Shaping a nanobody against yeast YDL144C

The surface in question is a patch of helices and adjoining loops on YDL144C, an uncharacterized protein from Saccharomyces cerevisiae. It mixes charged side chains with nonpolar ones and stretches of accessible backbone. Every structure and outcome described here is computed, and none has been measured.

The target sequence is: MSRILVIGAGGVGVITALSLWLKKESDVSLVVRSDYDRVLKHGYTIESCDYGRLEGWRPHHIYSSVEDAASAADNQGYNYIVVTTKNIIDGPVNSRVSNIIRPVLEKNKELHGPQLTTHILLVQNGIDIEKEIWAEFPREQYRYTVLSGIQLIGSTKIGSGHISQVGQDHLSCGAFDPQDAAAIQAANDFVRMYSNEGQNFVEFDPRVRYSRWKKLLYNAAINTSTALVGLDVPRCLEFGVNKKSTEIEVFHPAMREIIAIAASEGIIIEEEFITMFTEITRKKVFKPSMCVDCEKGQLMELEVILGNPIRIAKRNGVATPTLSILYNLLVLVQAKLKERKGLLKFDEKTATLVDE

The starting nanobody is: EVQLVESGGGLVKPGGSLRLSCAASGRPFSSYAAAWFRQAPGKEREFVSAISSGGSTTYADSVKGRFTISRDNAKNSLYLQMNSLRAEDTAVYYCAARYSGTYHWGQYDYWGQGTLVTVSS

Numbering is sequential along each chain and follows no antibody scheme. All mutations are in the nanobody, whose binding loops are CDR1, CDR2 and CDR3.

The starting nanobody, our first working design, has no reliable placement on the target, so there are no contacts to consult. What do R98K and G101P in CDR3 do? They leave computed binding just as poor, with the placement still uncertain, and are dropped.

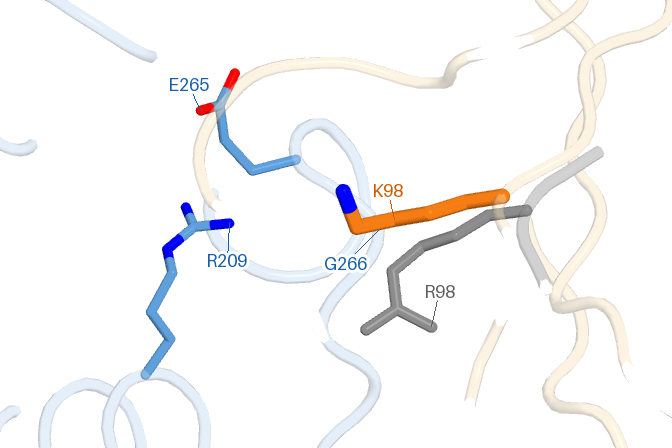
R98K is shown with target R209, E265 and G266, with the old side chain gray, the new one orange and target residues blue. These views use one predicted model apiece and draw its polar contacts as dashes; the discussion ignores those that don't recur across predictions.

What if R98K comes with G101L and W105Y instead, all in CDR3? Again the prediction is no better. No trustworthy interface emerges, and the working design stays as it is.

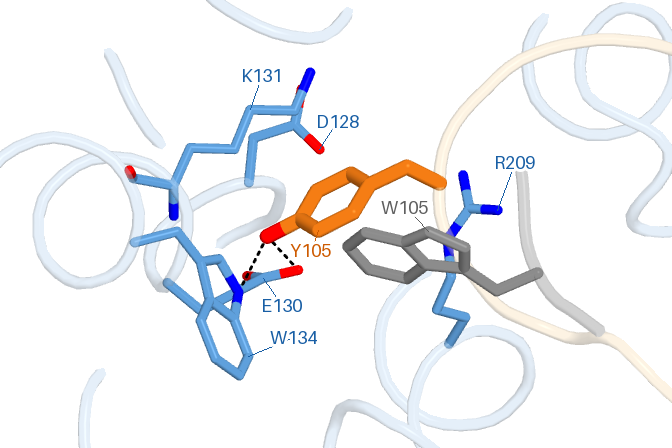
W105Y is shown with target E130, K131 and W134, with the old binder laid onto the new pose.

Does it matter if R98K and G101L are joined by S56R and T58V in CDR2? Computed binding goes up, and all four are kept. The nanobody now has a definite placement. Its V58 rests against target I259, A260, A263 and I268, while R56 lies against E270 and forms a salt bridge with E272. K98 meets target G266, close to the like-charged R209, and L101 grazes P178. Since both CDR3 mutations appeared earlier without benefit, the CDR2 pair is the likelier cause, matching a nonpolar side chain to a nonpolar patch and a positive charge to an acidic edge.

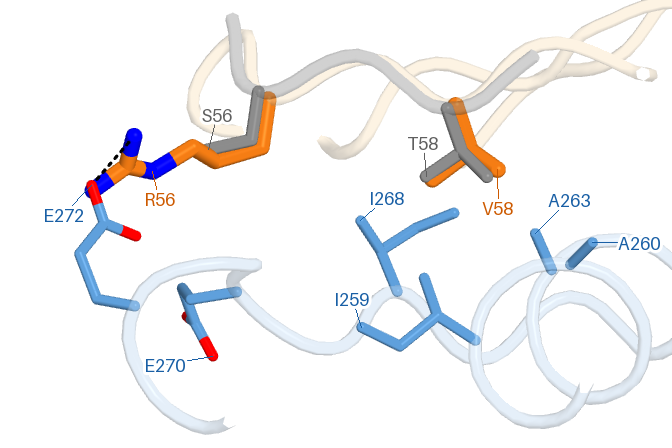
T58V and S56R are shown with target I259, A260, A263, I268, E270 and E272.

Neither S31 in CDR1 nor H104 in CDR3 keeps a steady hold on the target. What comes of S31D with H104K? The pair is predicted to be strongly advantageous and is carried forward. D31 makes no lasting contact, while the backbone of K104 hydrogen-bonds to target R209. A better-seated loop may be the reason, though this step cannot separate the two mutations.

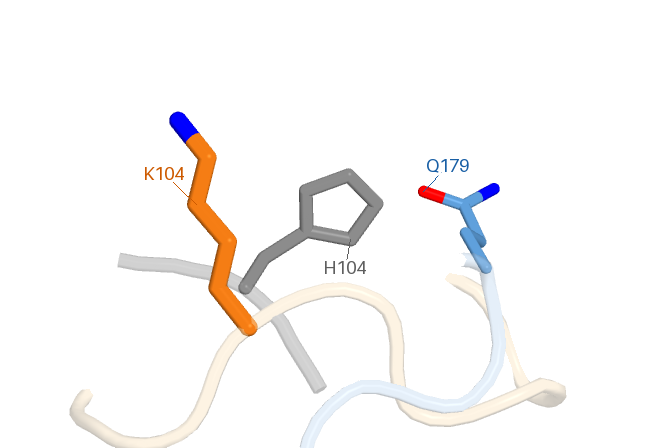
H104K is shown with target Q179.

In CDR2, I51 brushes target I268. In CDR3, T102 brushes P178 and R209, and Y103 skims D177, P178 and Q179. How do I51Y, T102W and Y103D fare? Computed binding goes down steeply, and they are discarded. The placement becomes uncertain. Added bulk or an acid near target D177 could be responsible.

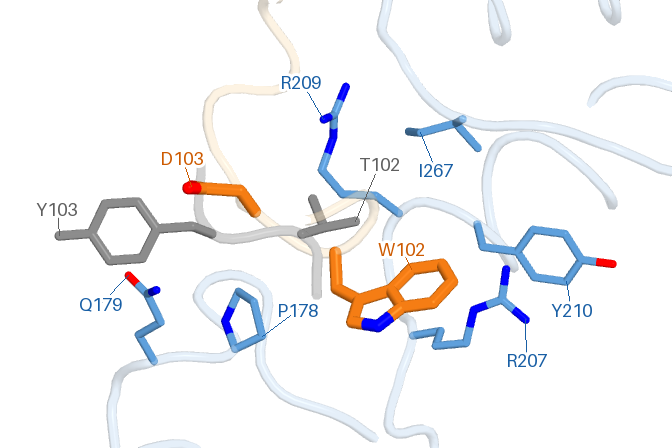
Y103D and T102W are shown with target P178, Q179, R207 and R209.

What about R27F and P28T in CDR1 with Y99T, S100P and L101K in CDR3, all at positions now lacking steady contact? The set is predicted to be advantageous and enters the working design. Of the new residues only K101 reaches the target, lightly, at P178 and Q179. However, the nanobody's Y103 now hydrogen-bonds to target E130 and leans on E130 and R209, while W105 leaves R209. The benefit may be indirect, through a reshaped CDR3.

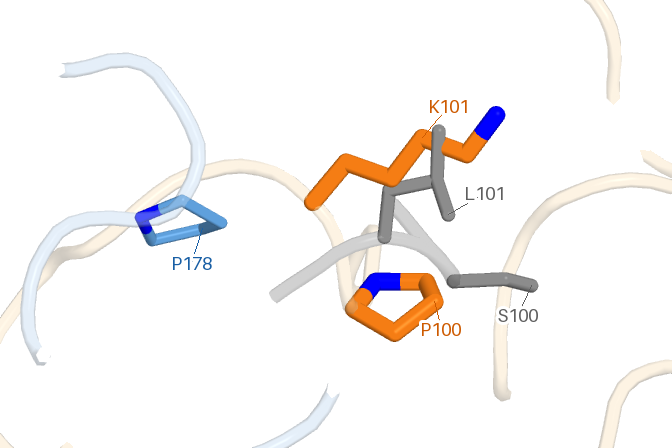
L101K and S100P are shown with target P178.

V58 sits against target I259, A260, A263 and I268, and Q107 in CDR3 just reaches E265 and R315. What happens with V58F and Q107W? They are predicted to be severely damaging and are left behind. No dependable pose remains. Phenylalanine may be too large for the patch that valine fits, although the tryptophan could equally be at fault.

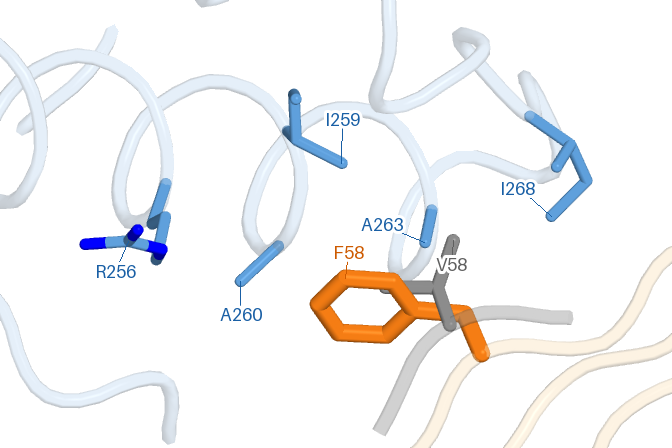
V58F is shown with target I259, A260, A263 and I268.

T102 lightly touches target P178 and Q179. What does T102P do alone? Computed binding goes down sharply, so threonine stays. Proline fits more closely against those two residues, but neighboring Y103 loses its hydrogen bond to target E130 and its packing on E130 and R209. Proline's rigid backbone probably pulls the tyrosine out of position.

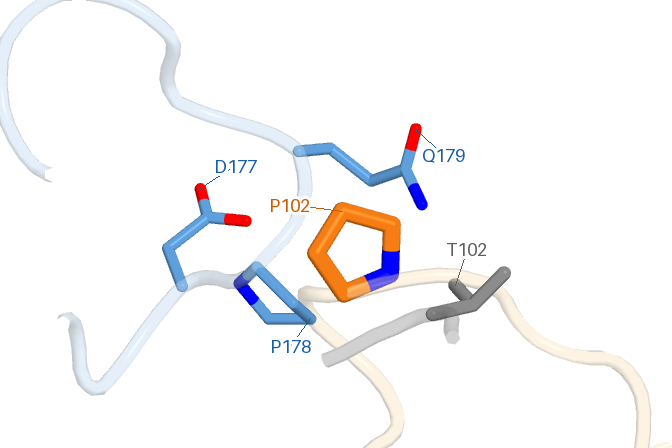
T102P is shown with target D177, P178 and Q179.

In CDR1, A33 grazes target G266 and A34 has no steady partner. Y108 in CDR3 lies along target S264, E265 and G266, hydrogen-bonding to the backbone of A263 and G266. Where do A33V, A34M and Y108W lead? Computed binding goes up greatly, and all are adopted. V33 presses on target G266 and I268. W108 covers the same stretch as the tyrosine but bonds to the backbone of S264. K98 trades its contact with target G266 for a bond to the backbone of E265, and framework F47 loses a backbone bond to G317. Fuller packing around G266 plausibly explains the gain.

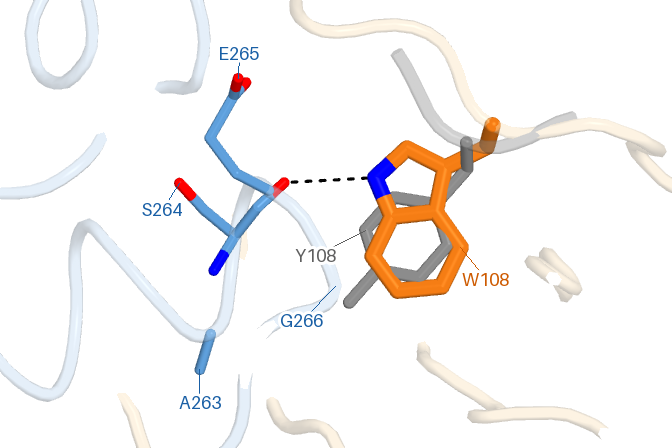
Y108W is shown with target A263, S264, E265 and G266.

R56 engages target E270 and E272, while Y59 in CDR2 has no regular contact. T102 rests on target Q179, W105 rests on K131 and W134, and the backbone of G106 bonds to E265. What follows from R56Y, Y59M, T102L, W105Q and G106N? The combination is predicted to be damaging and is not kept. New hydrogen bonds do form: Y56 to the backbone of target E271, Q105 to D128 and E130, and N106 to R315. But the salt bridges from the nanobody's R56 and K64 disappear, along with some packing by residues 33, 103 and 105, and these losses seem to weigh more.

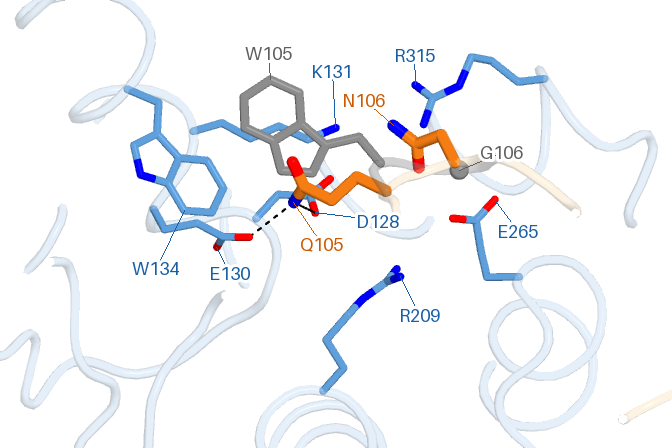
W105Q and G106N are shown with target D128, E130, K131, W134, E265 and R315.

V33 contacts target G266 and I268, whereas M34 and Q107 now have no steady partners. What is the effect of V33A, M34A and Q107E? Computed binding goes down, and the working design stands. A33 only grazes G266, so lost packing is a likely cause, though the added acid may contribute.

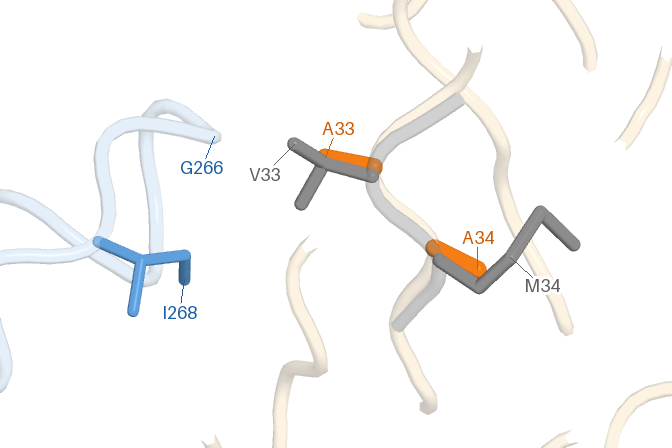
V33A and M34A are shown with target G266 and I268.

S52 in CDR2 lies against target I268, R56 pairs with E272, and G106 bonds through its backbone to E265. How does the design respond to S52L, R56H and G106N? This step is predicted to be highly damaging and is set aside. Without a credible pose, crowding at 52 and lost charge at 56 are only guesses.

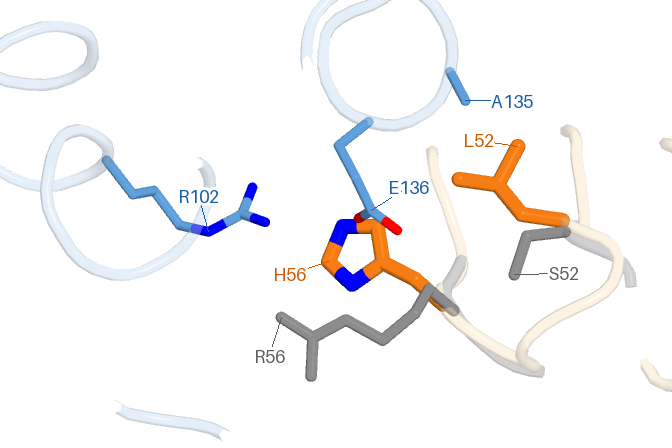
R56H and S52L are shown with target R102, A135 and E136, with the old binder laid onto the new pose.

V33 still rests on target G266 and I268, and K104, like M34, now lacks a stable contact. What if V33A and M34A come with K104L? Computed binding goes down a long way, and none is retained. A33 again makes only slight contact, and L104 skims target R209. R56 gains a salt bridge to target E270, but K98 loses its bond to E265 and T102 leaves Q179. The fall is larger than with Q107E, which suggests that K104 helps position CDR3.

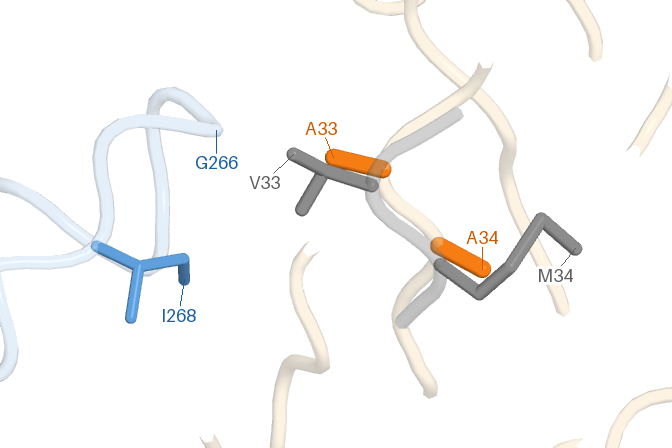
V33A and M34A are drawn beside target G266 and I268.

W105 lies on target K131 and W134, and G106 offers only its backbone bond to E265. M34, T99 and framework A60 have no consistent contacts. What do M34A, A60V, T99N, W105Y and G106H bring? They are predicted to be advantageous and join the working design. Y105 keeps the aromatic packing, extends it to target E130, and hydrogen-bonds to E130 and W134. H106 retains the backbone bond, adds hydrogen bonds to target D128, K131, E265 and R315, and nestles against I312. Framework F37 loses touch with target S264. The other three mutated residues stay out of contact, so 105 and 106 are the probable contributors.

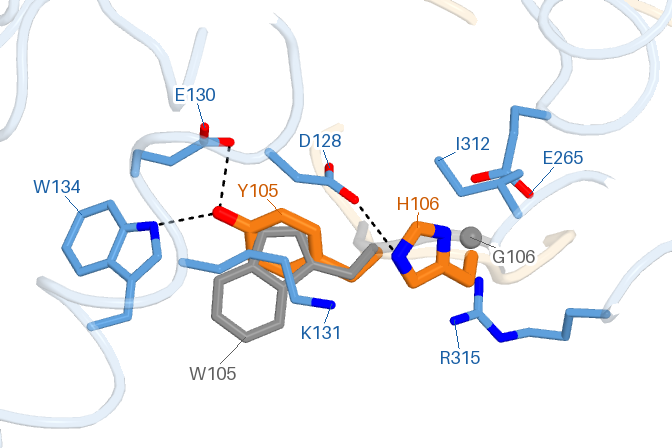
W105Y and G106H are shown with target D128, E130, K131, W134, E265, I312 and R315.

Y105 both packs against the target and bonds to its E130 and W134. What happens when Y105F removes the hydroxyl? The mutation is predicted to be tolerated, with about the same computed binding, and tyrosine stays. F105 keeps the packing without those bonds, and H106 loses its bond to target K131. The ring appears to matter more than the hydroxyl.

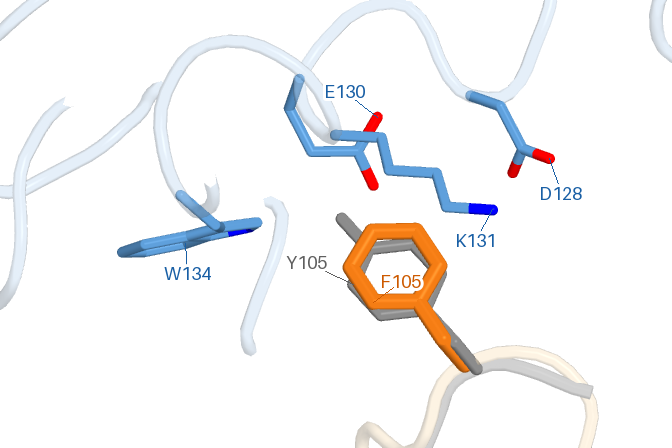
Y105F is shown with target D128, E130, K131 and W134.

The best design overall is therefore the one with Y105 and H106, which has a confidently modelled interface and computed binding far above the start. Its sequence is: EVQLVESGGGLVKPGGSLRLSCAASGFTFSDYVAAWFRQAPGKEREFVSAISSGGRTVYVDSVKGRFTISRDNAKNSLYLQMNSLRAEDTAVYYCAAKNPKTYKYHQWDYWGQGTLVTVSS

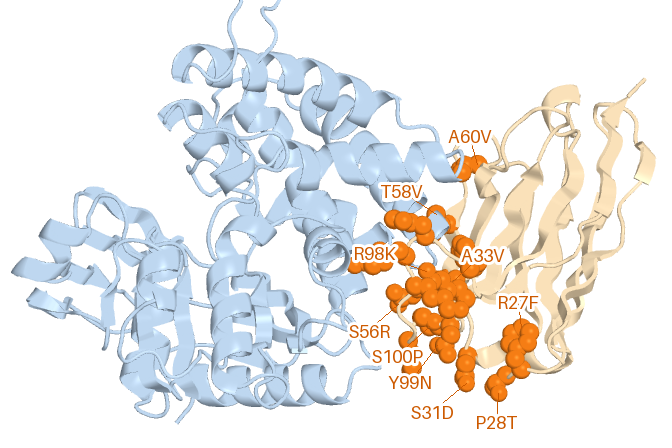
The whole final complex is shown with the target pale blue, the binder pale orange and side chains that differ from the start as orange spheres.

What, then, does this target want? The predictions favor modest nonpolar side chains, valines at nanobody positions 33 and 58, around target I268, with a small S52 beside them and arginine at 56 near the acidic E270 and E272. They favor tryptophan at 108 along target S264 to G266, supported by F47 and K98. In CDR3 they also favor aromatic rings at 103 and 105 against target E130 and W134, a hydrogen-bonding histidine at 106, and lysine at 104. They disfavor proline at 102 and, less certainly because the mutations came in groups, bulky residues at 51, 52 or 58, alanine at 33, and the loss of either aromatic ring.